Tuning an antibody Fv against a Chromobacterium isomerase

An aspartate on a helix of the target, 5-carboxymethyl-2-hydroxymuconate Delta-isomerase from Chromobacterium, is touched by both chains of the starting antibody Fv. Around it lie small alanines, a loop and a second helix bearing charged side chains. All structures and binding effects described here are computed predictions rather than measurements.

Target: MPHCVIECSAEIAGHPDIDRLLHAVHEATDASGLFQGADIKVRLQSYDDFLVGGRDQDFVHITCHILAGRSDDQKGQLAERLVGAVCERLPGVQSISCEVRDMAPAAYRRRDKPQARG

Starting Fv: VH: QVQLVQSGAEVKKPGASVKVSCKGSGYTLTDGLIHWVRQAPGQRLEWIGEIYIGIRDTRYNQKFKGRVTLTVDISASTAYMELSSLRSEDTAVYYCARYTVEDNYQYIWGQGTLVTVSS VL: DVVMTQSPLSLPVTPGEPASISCRSSQSLSEDGETDELNWYLQKPGQSPQLLIYGASNRASGVPDRFSGSGSGTDFTLKISRVEAEDVGVYYCMQRHLGQLTFGQGTKVEIK

Co-folded model of the target and the binder:
Amino acid sequence: MPHCVIECSAEIAGHPDIDRLLHAVHEATDASGLFQGADIKVRLQSYDDFLVGGRDQDFVHITCHILAGRSDDQKGQLAERLVGAVCERLPGVQSISCEVRDMAPAAYRRRDKPQARG
Amino acid sequence: QVQLVQSGAEVKKPGASVKVSCKGSGYTLTDGLIHWVRQAPGQRLEWIGEIYIGIRDTRYNQKFKGRVTLTVDISASTAYMELSSLRSEDTAVYYCARYTVEDNYQYIWGQGTLVTVSS
Amino acid sequence: DVVMTQSPLSLPVTPGEPASISCRSSQSLSEDGETDELNWYLQKPGQSPQLLIYGASNRASGVPDRFSGSGSGTDFTLKISRVEAEDVGVYYCMQRHLGQLTFGQGTKVEIK
């Protein structure tokens, strides 16, 4: 972990620089200092049908799923960095937000690490 | 060929400031983190701080609090480290290192800049 | 604060013989992650650090296969299966903890 899920309007997902957005989200998450860079997972889901304030207006929302144990200040700073990084890339998008959510350690499992060979 | 090219060696007197540059070569320095690290003669490598280029956010080793400033000029593809109130103990080789997703989480190091602080 | 401790600090070797360097971190990174983010560097005289191993066990591009890394949690090892004259220099382990890079003391490998 962490798992950073980007949700956005389809027009944003079709932007030729979308790979730069994915990398920016990854790098902002890494810059928090809370995680190892190789553990960060970023993915994007676009929506064809959406409303923002009752209108067909572009949006980006990030949900960053992390293991529980970080402080509210650490999570708030992580959310701020992620919003900032998206704003720098998409200055024309008015609706940009991020939420950091705790995952329960008891309910989180991953593949075992491969054993190194000597 | 992705490279970081640093400015040349500097000789400074105690109390002065030094500004070391770190220029990206073979690509534009627009994303990622730039770390600054130094190595005094015969000593281990010591982390000074980092700048996240995306929002120009900085983190510093508390040992250098108030004496170091990290900046970036994206149009010149150049990062800068300024260290003020120099002491003889600040004599070291100063390195920049870039860390980014495009480099598979490997650090790309500059060649180093010798800063000598002497009376 | 995290401390990285290398052993030995000085390692005289005979060319063609194996060498082994230990690195111990005062805190584990693996509790929250799937990877052990430990890097090994070689600093040859008068040069910048050169990456040898990343993620505890992955050889960097262009690094000969005589170099291998292993370990997890707090205990890591760099091995050189057959030391060559060009392998002399100071070897450093490094981890990133809370955004800070922390280096071991260095292990000076030299030909005896």

Binder residues carry H: for the heavy chain or L: for the light chain, and target residues have no prefix. Numbering is sequential along each chain. Each round is compared with the reference, the best design so far.

Round 1. The swap is proline in place of H:Tyr105, a CDR-H3 residue lying against Gly37 and Ala38. In simulations of the complex, the variant is predicted to bind far less favorably than the reference and is dropped. No reliable pose emerges, so its contacts are unknown. Proline removes the aromatic ring and restricts the backbone, either of which could unsettle the loop.

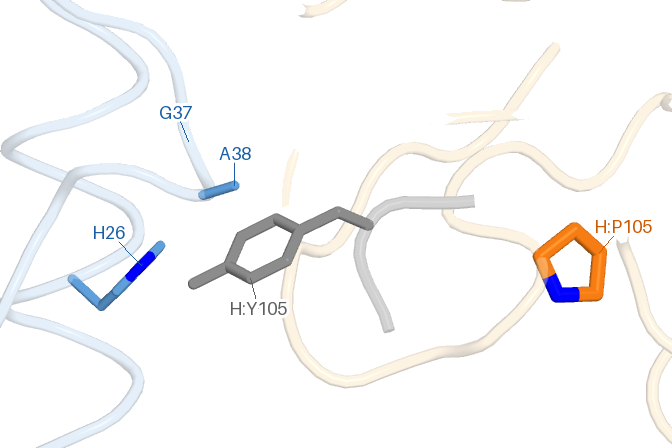
Proline (orange) in place of H:Tyr105 (gray), laid onto the earlier pose, with target residues His26, Gly37 and Ala38 in blue. Here and below, any dashes link polar atoms that lie close in one sampled model; some don't hold up in repeat predictions, and the text doesn't count them.

Round 2. Phenylalanine goes in place of L:Leu98, which grazes Gly33 from CDR-L3. Applied to the reference, this swap is predicted to disfavor binding, so leucine stays. The variant cannot be placed with confidence, but a rigid ring may be too bulky so near the target's backbone.

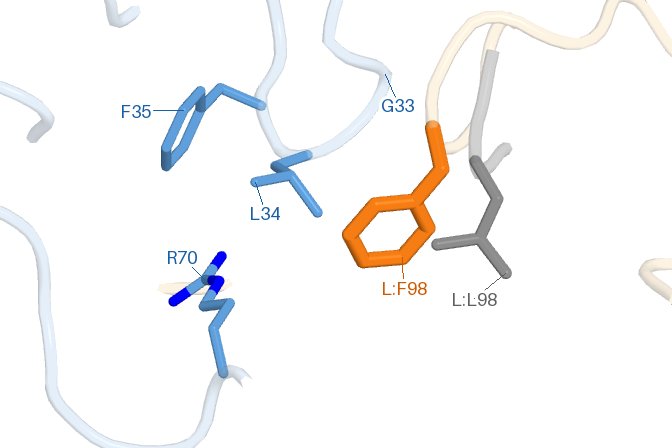
Phenylalanine in place of L:Leu98, laid onto the earlier pose beside Gly33, Leu34, Phe35 and Arg70.

Round 3. Next is phenylalanine in place of H:Tyr99, which rests against and hydrogen-bonds to Asp30, the helical aspartate. If you make this swap, predicted binding goes down sharply, and the reference stands. The new pose is uncertain. Since only a hydroxyl is removed, the likely lesson is that Asp30 needs a hydrogen-bond donor here.

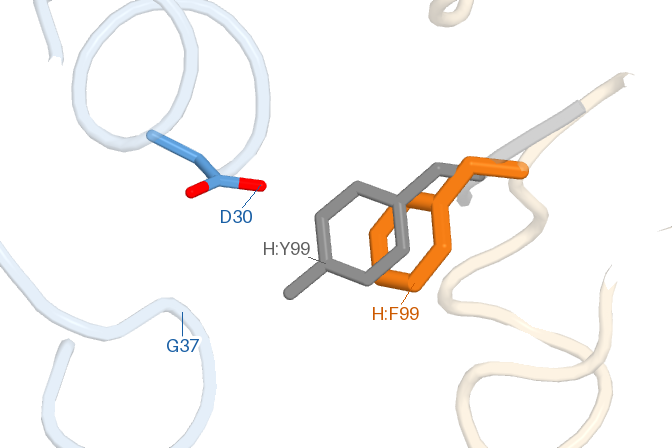
Phenylalanine in place of H:Tyr99, with Asp30 and Gly37.

Round 4. Glutamine goes in place of L:Arg96, which forms a salt bridge with Asp30, hydrogen-bonds to that residue's backbone and uses its own backbone to bond with Gln36. With glutamine, modelled binding weakens greatly, so arginine remains. There is no trustworthy pose to inspect. Glutamine is shorter and neutral, and probably cannot replace the charge pairing.

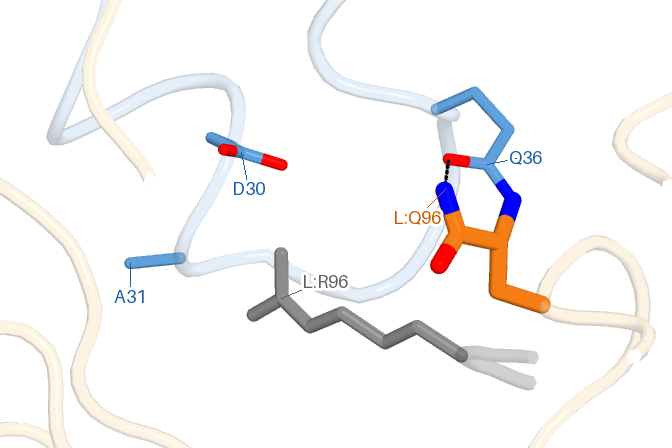
Glutamine in place of L:Arg96, with Asp30, Ala31 and Gln36.

Round 5. The swap is glycine in place of H:Asp31, a CDR-H1 residue that pairs with Arg89 but sits near the like-charged Glu27. In simulations, the variant is predicted to bind about as favorably as the reference, which is retained. Glycine only brushes Glu27, while H:Glu102 gains a salt bridge with Arg20. Losing an attraction and a repulsion together may roughly cancel.

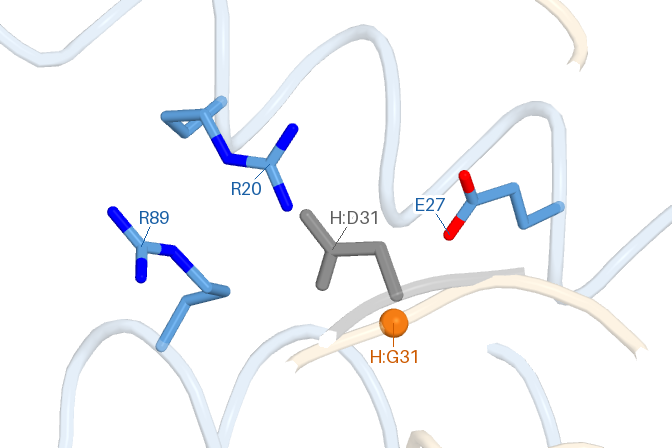
Glycine in place of H:Asp31, with Arg20, Glu27 and Arg89.

Round 6. Arginine goes in place of H:Tyr99, the CDR-H3 hydrogen-bond partner of Asp30. Applied to the reference, the swap favors predicted binding and is carried forward. Arginine forms a salt bridge with Asp30, and L:Leu98 gains a backbone hydrogen bond with Gly33. Some contacts go, including bonds from H:Tyr52 to Ala24 and L:Glu37 to Ala38. Read with round 3, this suggests that Asp30 wants a donor here and prefers a positively charged one.

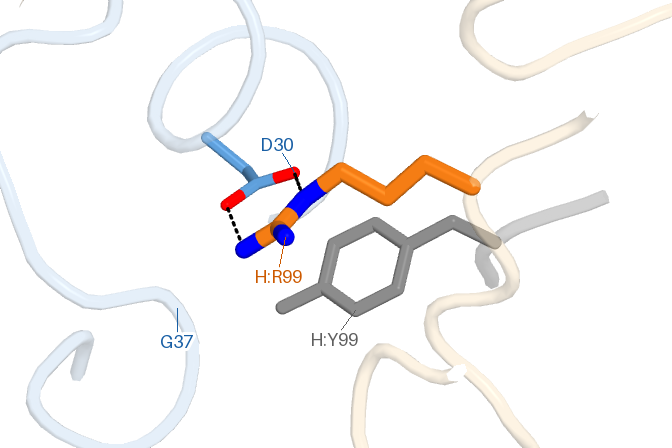
Arginine in place of H:Tyr99, with Asp30 and Gly37.

Round 7. Serine goes in place of L:Thr35 in CDR-L1, which touches Ala38 and hydrogen-bonds to Asp39 through both backbone and side chain. If you make this swap, computed binding stays about the same, and threonine is kept. Serine preserves both bonds and now leans on Gln36, as does L:Leu29. Threonine's extra methyl group therefore seems dispensable.

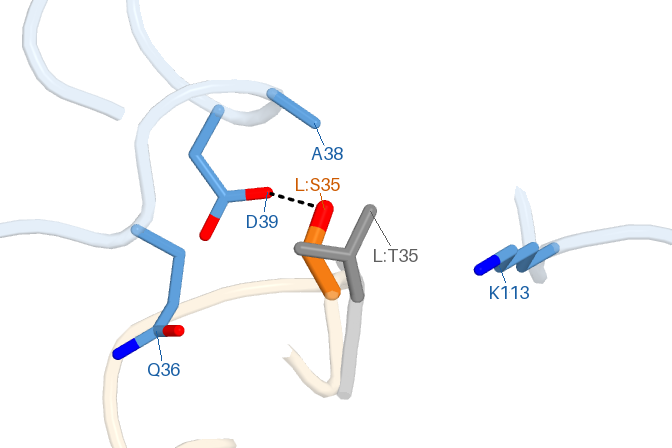
Serine in place of L:Thr35, with Gln36, Ala38, Asp39 and Lys113.

Round 8. The swap is threonine in place of H:Arg59 in CDR-H2, which hydrogen-bonds to the backbone of Ser32 while lying near the like-charged Arg81. With threonine, predicted binding weakens greatly, and the swap is discarded. Threonine makes no lasting target contact. H:Leu33 leaves Ala31 and H:Ile55 leaves Arg81, although H:Arg56 gains a salt bridge with Glu88. Arginine's reach to the backbone apparently outweighs the nearby repulsion.

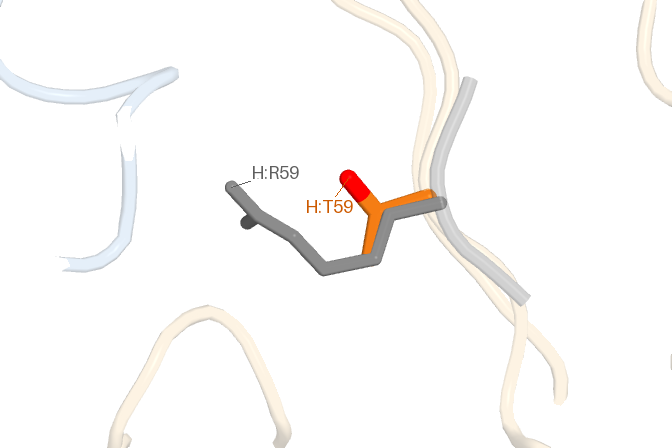
Threonine in place of H:Arg59, with the old binder laid onto the new pose and no target residue close enough to draw.

Round 9. Alanine goes in place of H:Thr58, which has no persistent contact with the target. In simulations, this variant is computed to bind about as favorably as the reference and is not adopted. Alanine also stays clear of the target, and L:Asp32 loses its contact with Met1. The side chain of H:Thr58 probably contributes little to the interface.

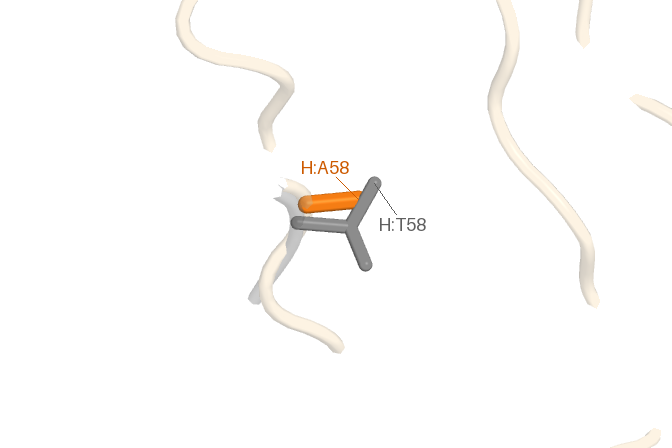
Alanine in place of H:Thr58, with no target residue close enough to draw.

Round 10. Valine goes in place of H:Gly54, a CDR-H2 residue that just reaches Glu88. Applied to the reference, the swap is predicted to favor binding, and it joins H:Arg99 in the new reference. Valine settles against Glu88, H:Tyr52 gains a hydrogen bond to Glu27, and H:Glu102 no longer sits near that acid, though L:Asp32 loses its salt bridge with Arg70. Valine plausibly fills space that glycine leaves empty, since even a charged residue like Glu88 offers methylene groups to pack against.

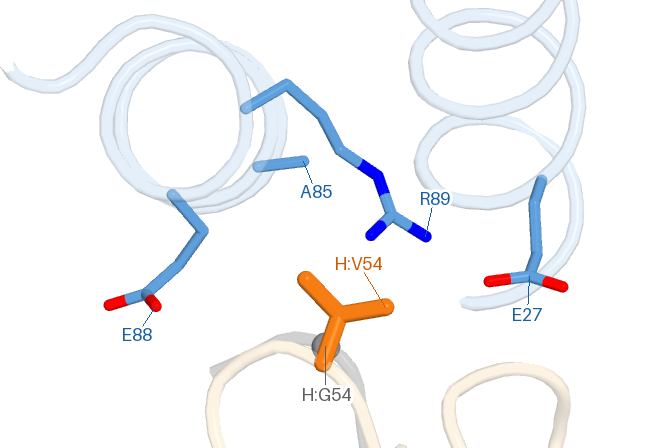
Valine in place of H:Gly54, with Glu27, Ala85, Glu88 and Arg89.

Round 11. The swap is tyrosine in place of H:Arg59, still bonded to the Ser32 backbone and close to Arg81. If you make it, modelled binding goes down steeply, so arginine stays. Tyrosine touches Ala31 and hydrogen-bonds to Arg81, but the pose shifts, H:Leu33 leaves Ala31 and H:Tyr52 trades its bond to Glu27 for one to Asp30. Both replacements for this arginine lose the Ser32 bond, which suggests that it helps position the heavy chain.

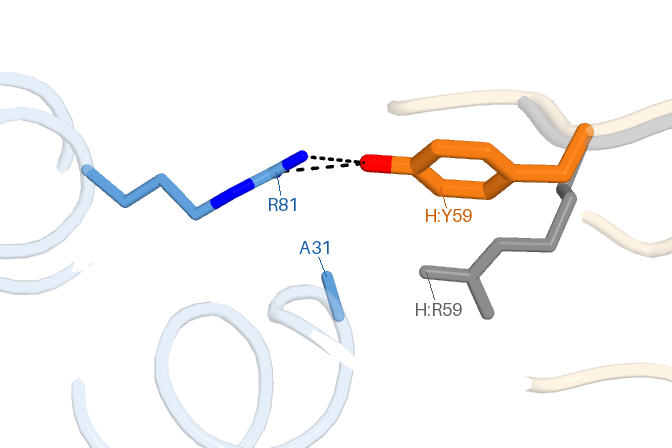
Tyrosine in place of H:Arg59, with Ala31 and Arg81, and the old binder laid onto the new pose.

Round 12. Tyrosine goes in place of L:Gly33 in CDR-L1, whose backbone hydrogen-bonds to Arg110. With tyrosine, predicted binding improves, and this variant becomes the reference. The Arg110 bond survives, while the new side chain lies along Leu34, Phe35 and Gln36 and hydrogen-bonds to the Leu34 backbone. Elsewhere H:Val54 reaches Arg89 and H:Arg59 bonds to the Ala31 backbone, while H:Tyr105 loses its bond to Gly37 and contact with Ala38. The gain likely comes from covering more of the target's loop.

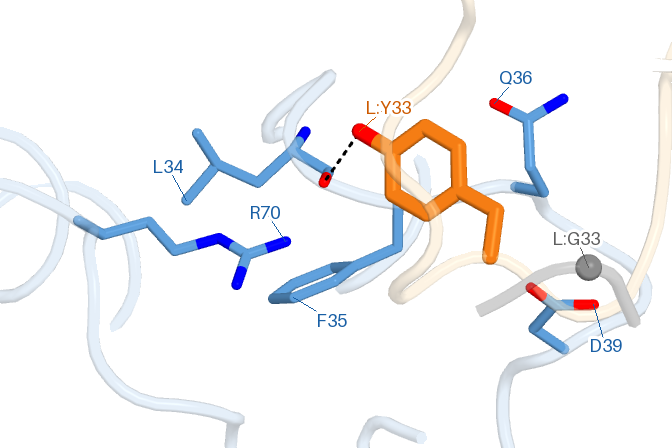
Tyrosine in place of L:Gly33, with Leu34, Phe35, Gln36, Asp39 and Arg70, and the old binder laid onto the new pose.

Round 13. Aspartate goes in place of L:Tyr33, which covers Leu34 through Gln36 and bonds to Arg110. In simulations, the variant is predicted to bind less favorably than the reference, so tyrosine is kept. Of those contacts, aspartate retains only Gln36, and it brings a negative charge close to Asp39. Lost packing, lost hydrogen bonds and repulsion may all contribute.

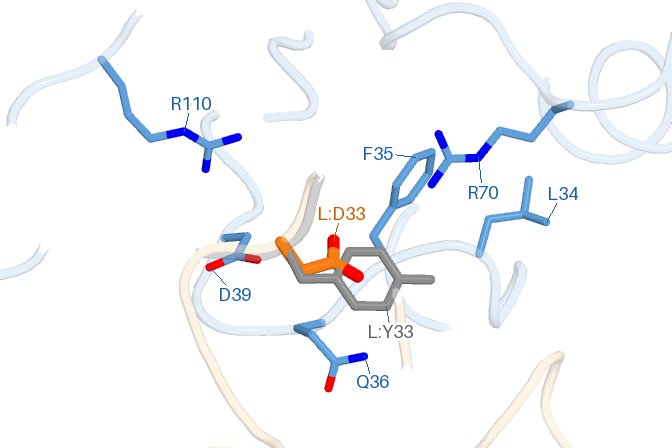
Aspartate in place of L:Tyr33, with Leu34, Phe35, Gln36, Asp39, Arg70 and Arg110.

Round 14. The swap is asparagine in place of H:Ile55, which sits against Arg81 and Gly84 on the second helix. Applied to the reference, it disfavors computed binding and is set aside. Asparagine only skims Arg81, and both H:Tyr52 and H:Val54 lose contacts. Glycine leaves a helix surface exposed, and a nonpolar side chain probably covers that patch better than an amide.

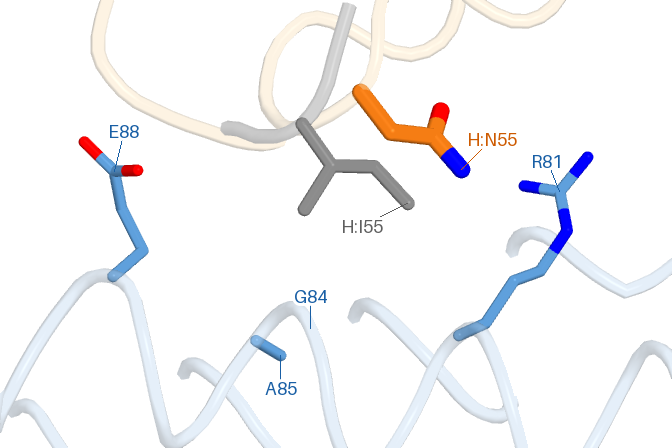
Asparagine in place of H:Ile55, with Arg81, Gly84, Ala85 and Glu88.

Round 15. Lysine goes in place of H:Tyr52, which lies across Glu27, Ala28 and Ala31 and hydrogen-bonds to Glu27 and the Ala28 backbone. If you make this swap, predicted binding falls a long way, and the reference is unchanged. The pose shifts, leaving lysine against Ala31 and near the positive Arg81, with no salt bridge to Glu27. A flat ring seems to suit these alanines much better than a flexible, charged chain.

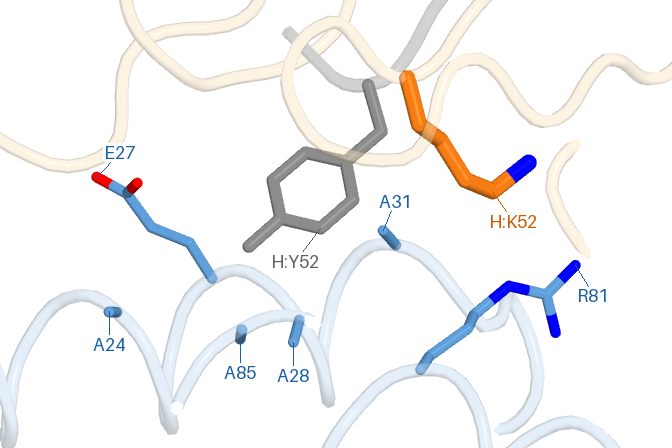
Lysine in place of H:Tyr52, with Ala24, Glu27, Ala28, Ala31, Arg81 and Ala85.

Round 16. Asparagine goes in place of L:Gly99, a CDR-L3 residue in faint contact with the target's Gly33. With asparagine, modelled binding weakens, so glycine stays. Asparagine hydrogen-bonds to the Ala31 backbone, while H:Arg59 loses its own bond there and H:Val54 leaves Arg89. Other hydrogen bonds appear too, so the contacts do not clearly explain the result. The loop may need glycine's small size or flexibility.

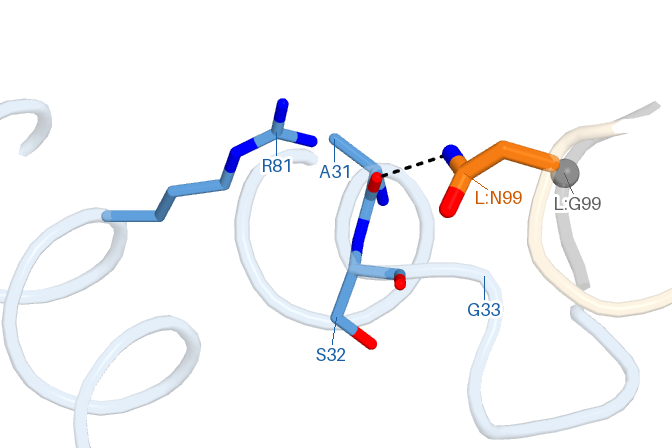
Asparagine in place of L:Gly99, with Ala31, Ser32, Gly33 and Arg81.

Round 17. The swap is aspartate in place of H:Ile55, the packing partner of Arg81 and Gly84. In simulations, the variant is predicted to bind far less favorably than the reference and is dropped. Aspartate forms a salt bridge with Arg81, but the Gly84 contact disappears, and H:Tyr52 and H:Val54 again lose contacts. As with asparagine, the likely cost is lost nonpolar packing, perhaps compounded by stripping water from a charged group.

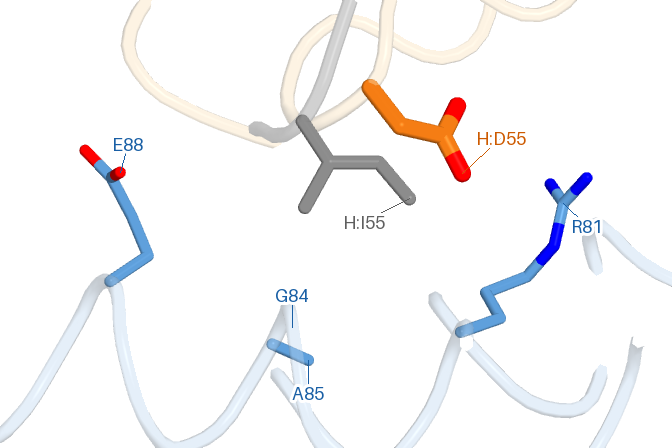
Aspartate in place of H:Ile55, with Arg81, Gly84, Ala85 and Glu88.

The best design overall comes from round 12. It carries arginine in place of H:Tyr99, valine in place of H:Gly54 and tyrosine in place of L:Gly33. It is predicted to bind far better than the starting Fv, and its interface is modelled with confidence.

Final Fv: VH: QVQLVQSGAEVKKPGASVKVSCKGSGYTLTDGLIHWVRQAPGQRLEWIGEIYIVIRDTRYNQKFKGRVTLTVDISASTAYMELSSLRSEDTAVYYCARRTVEDNYQYIWGQGTLVTVSS VL: DVVMTQSPLSLPVTPGEPASISCRSSQSLSEDYETDELNWYLQKPGQSPQLLIYGASNRASGVPDRFSGSGSGTDFTLKISRVEAEDVGVYYCMQRHLGQLTFGQGTKVEIK

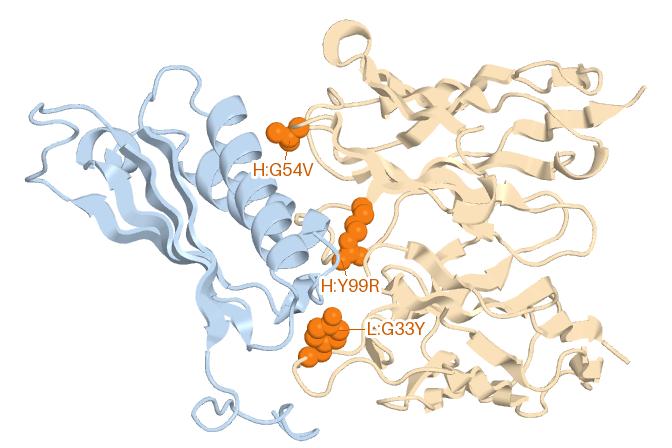
The whole final complex, with the target pale blue, the binder pale orange and the side chains that differ from the start as orange spheres.

Against this target, the predictions favor meeting Asp30 with positive charge from both chains, through H:Arg99 and L:Arg96. Along the helices they favor an aromatic ring at H:Tyr52, branched nonpolar side chains at H:Val54 and H:Ile55, and the long reach of H:Arg59 to the Ser32 backbone. Over the stretch from Leu34 to Gly37 they favor the rings of L:Tyr33 and H:Tyr105. They tolerate the smaller residues tried at H:Asp31, H:Thr58 and L:Thr35.

The predictions disfavor removing a donor or charge from the partners of Asp30, putting proline in place of H:Tyr105, enlarging L:Leu98 or L:Gly99, and adding like charges beside Asp39 or Arg81. They also favor keeping the nonpolar cover over Arg81 and Gly84, even when a replacement offers a salt bridge.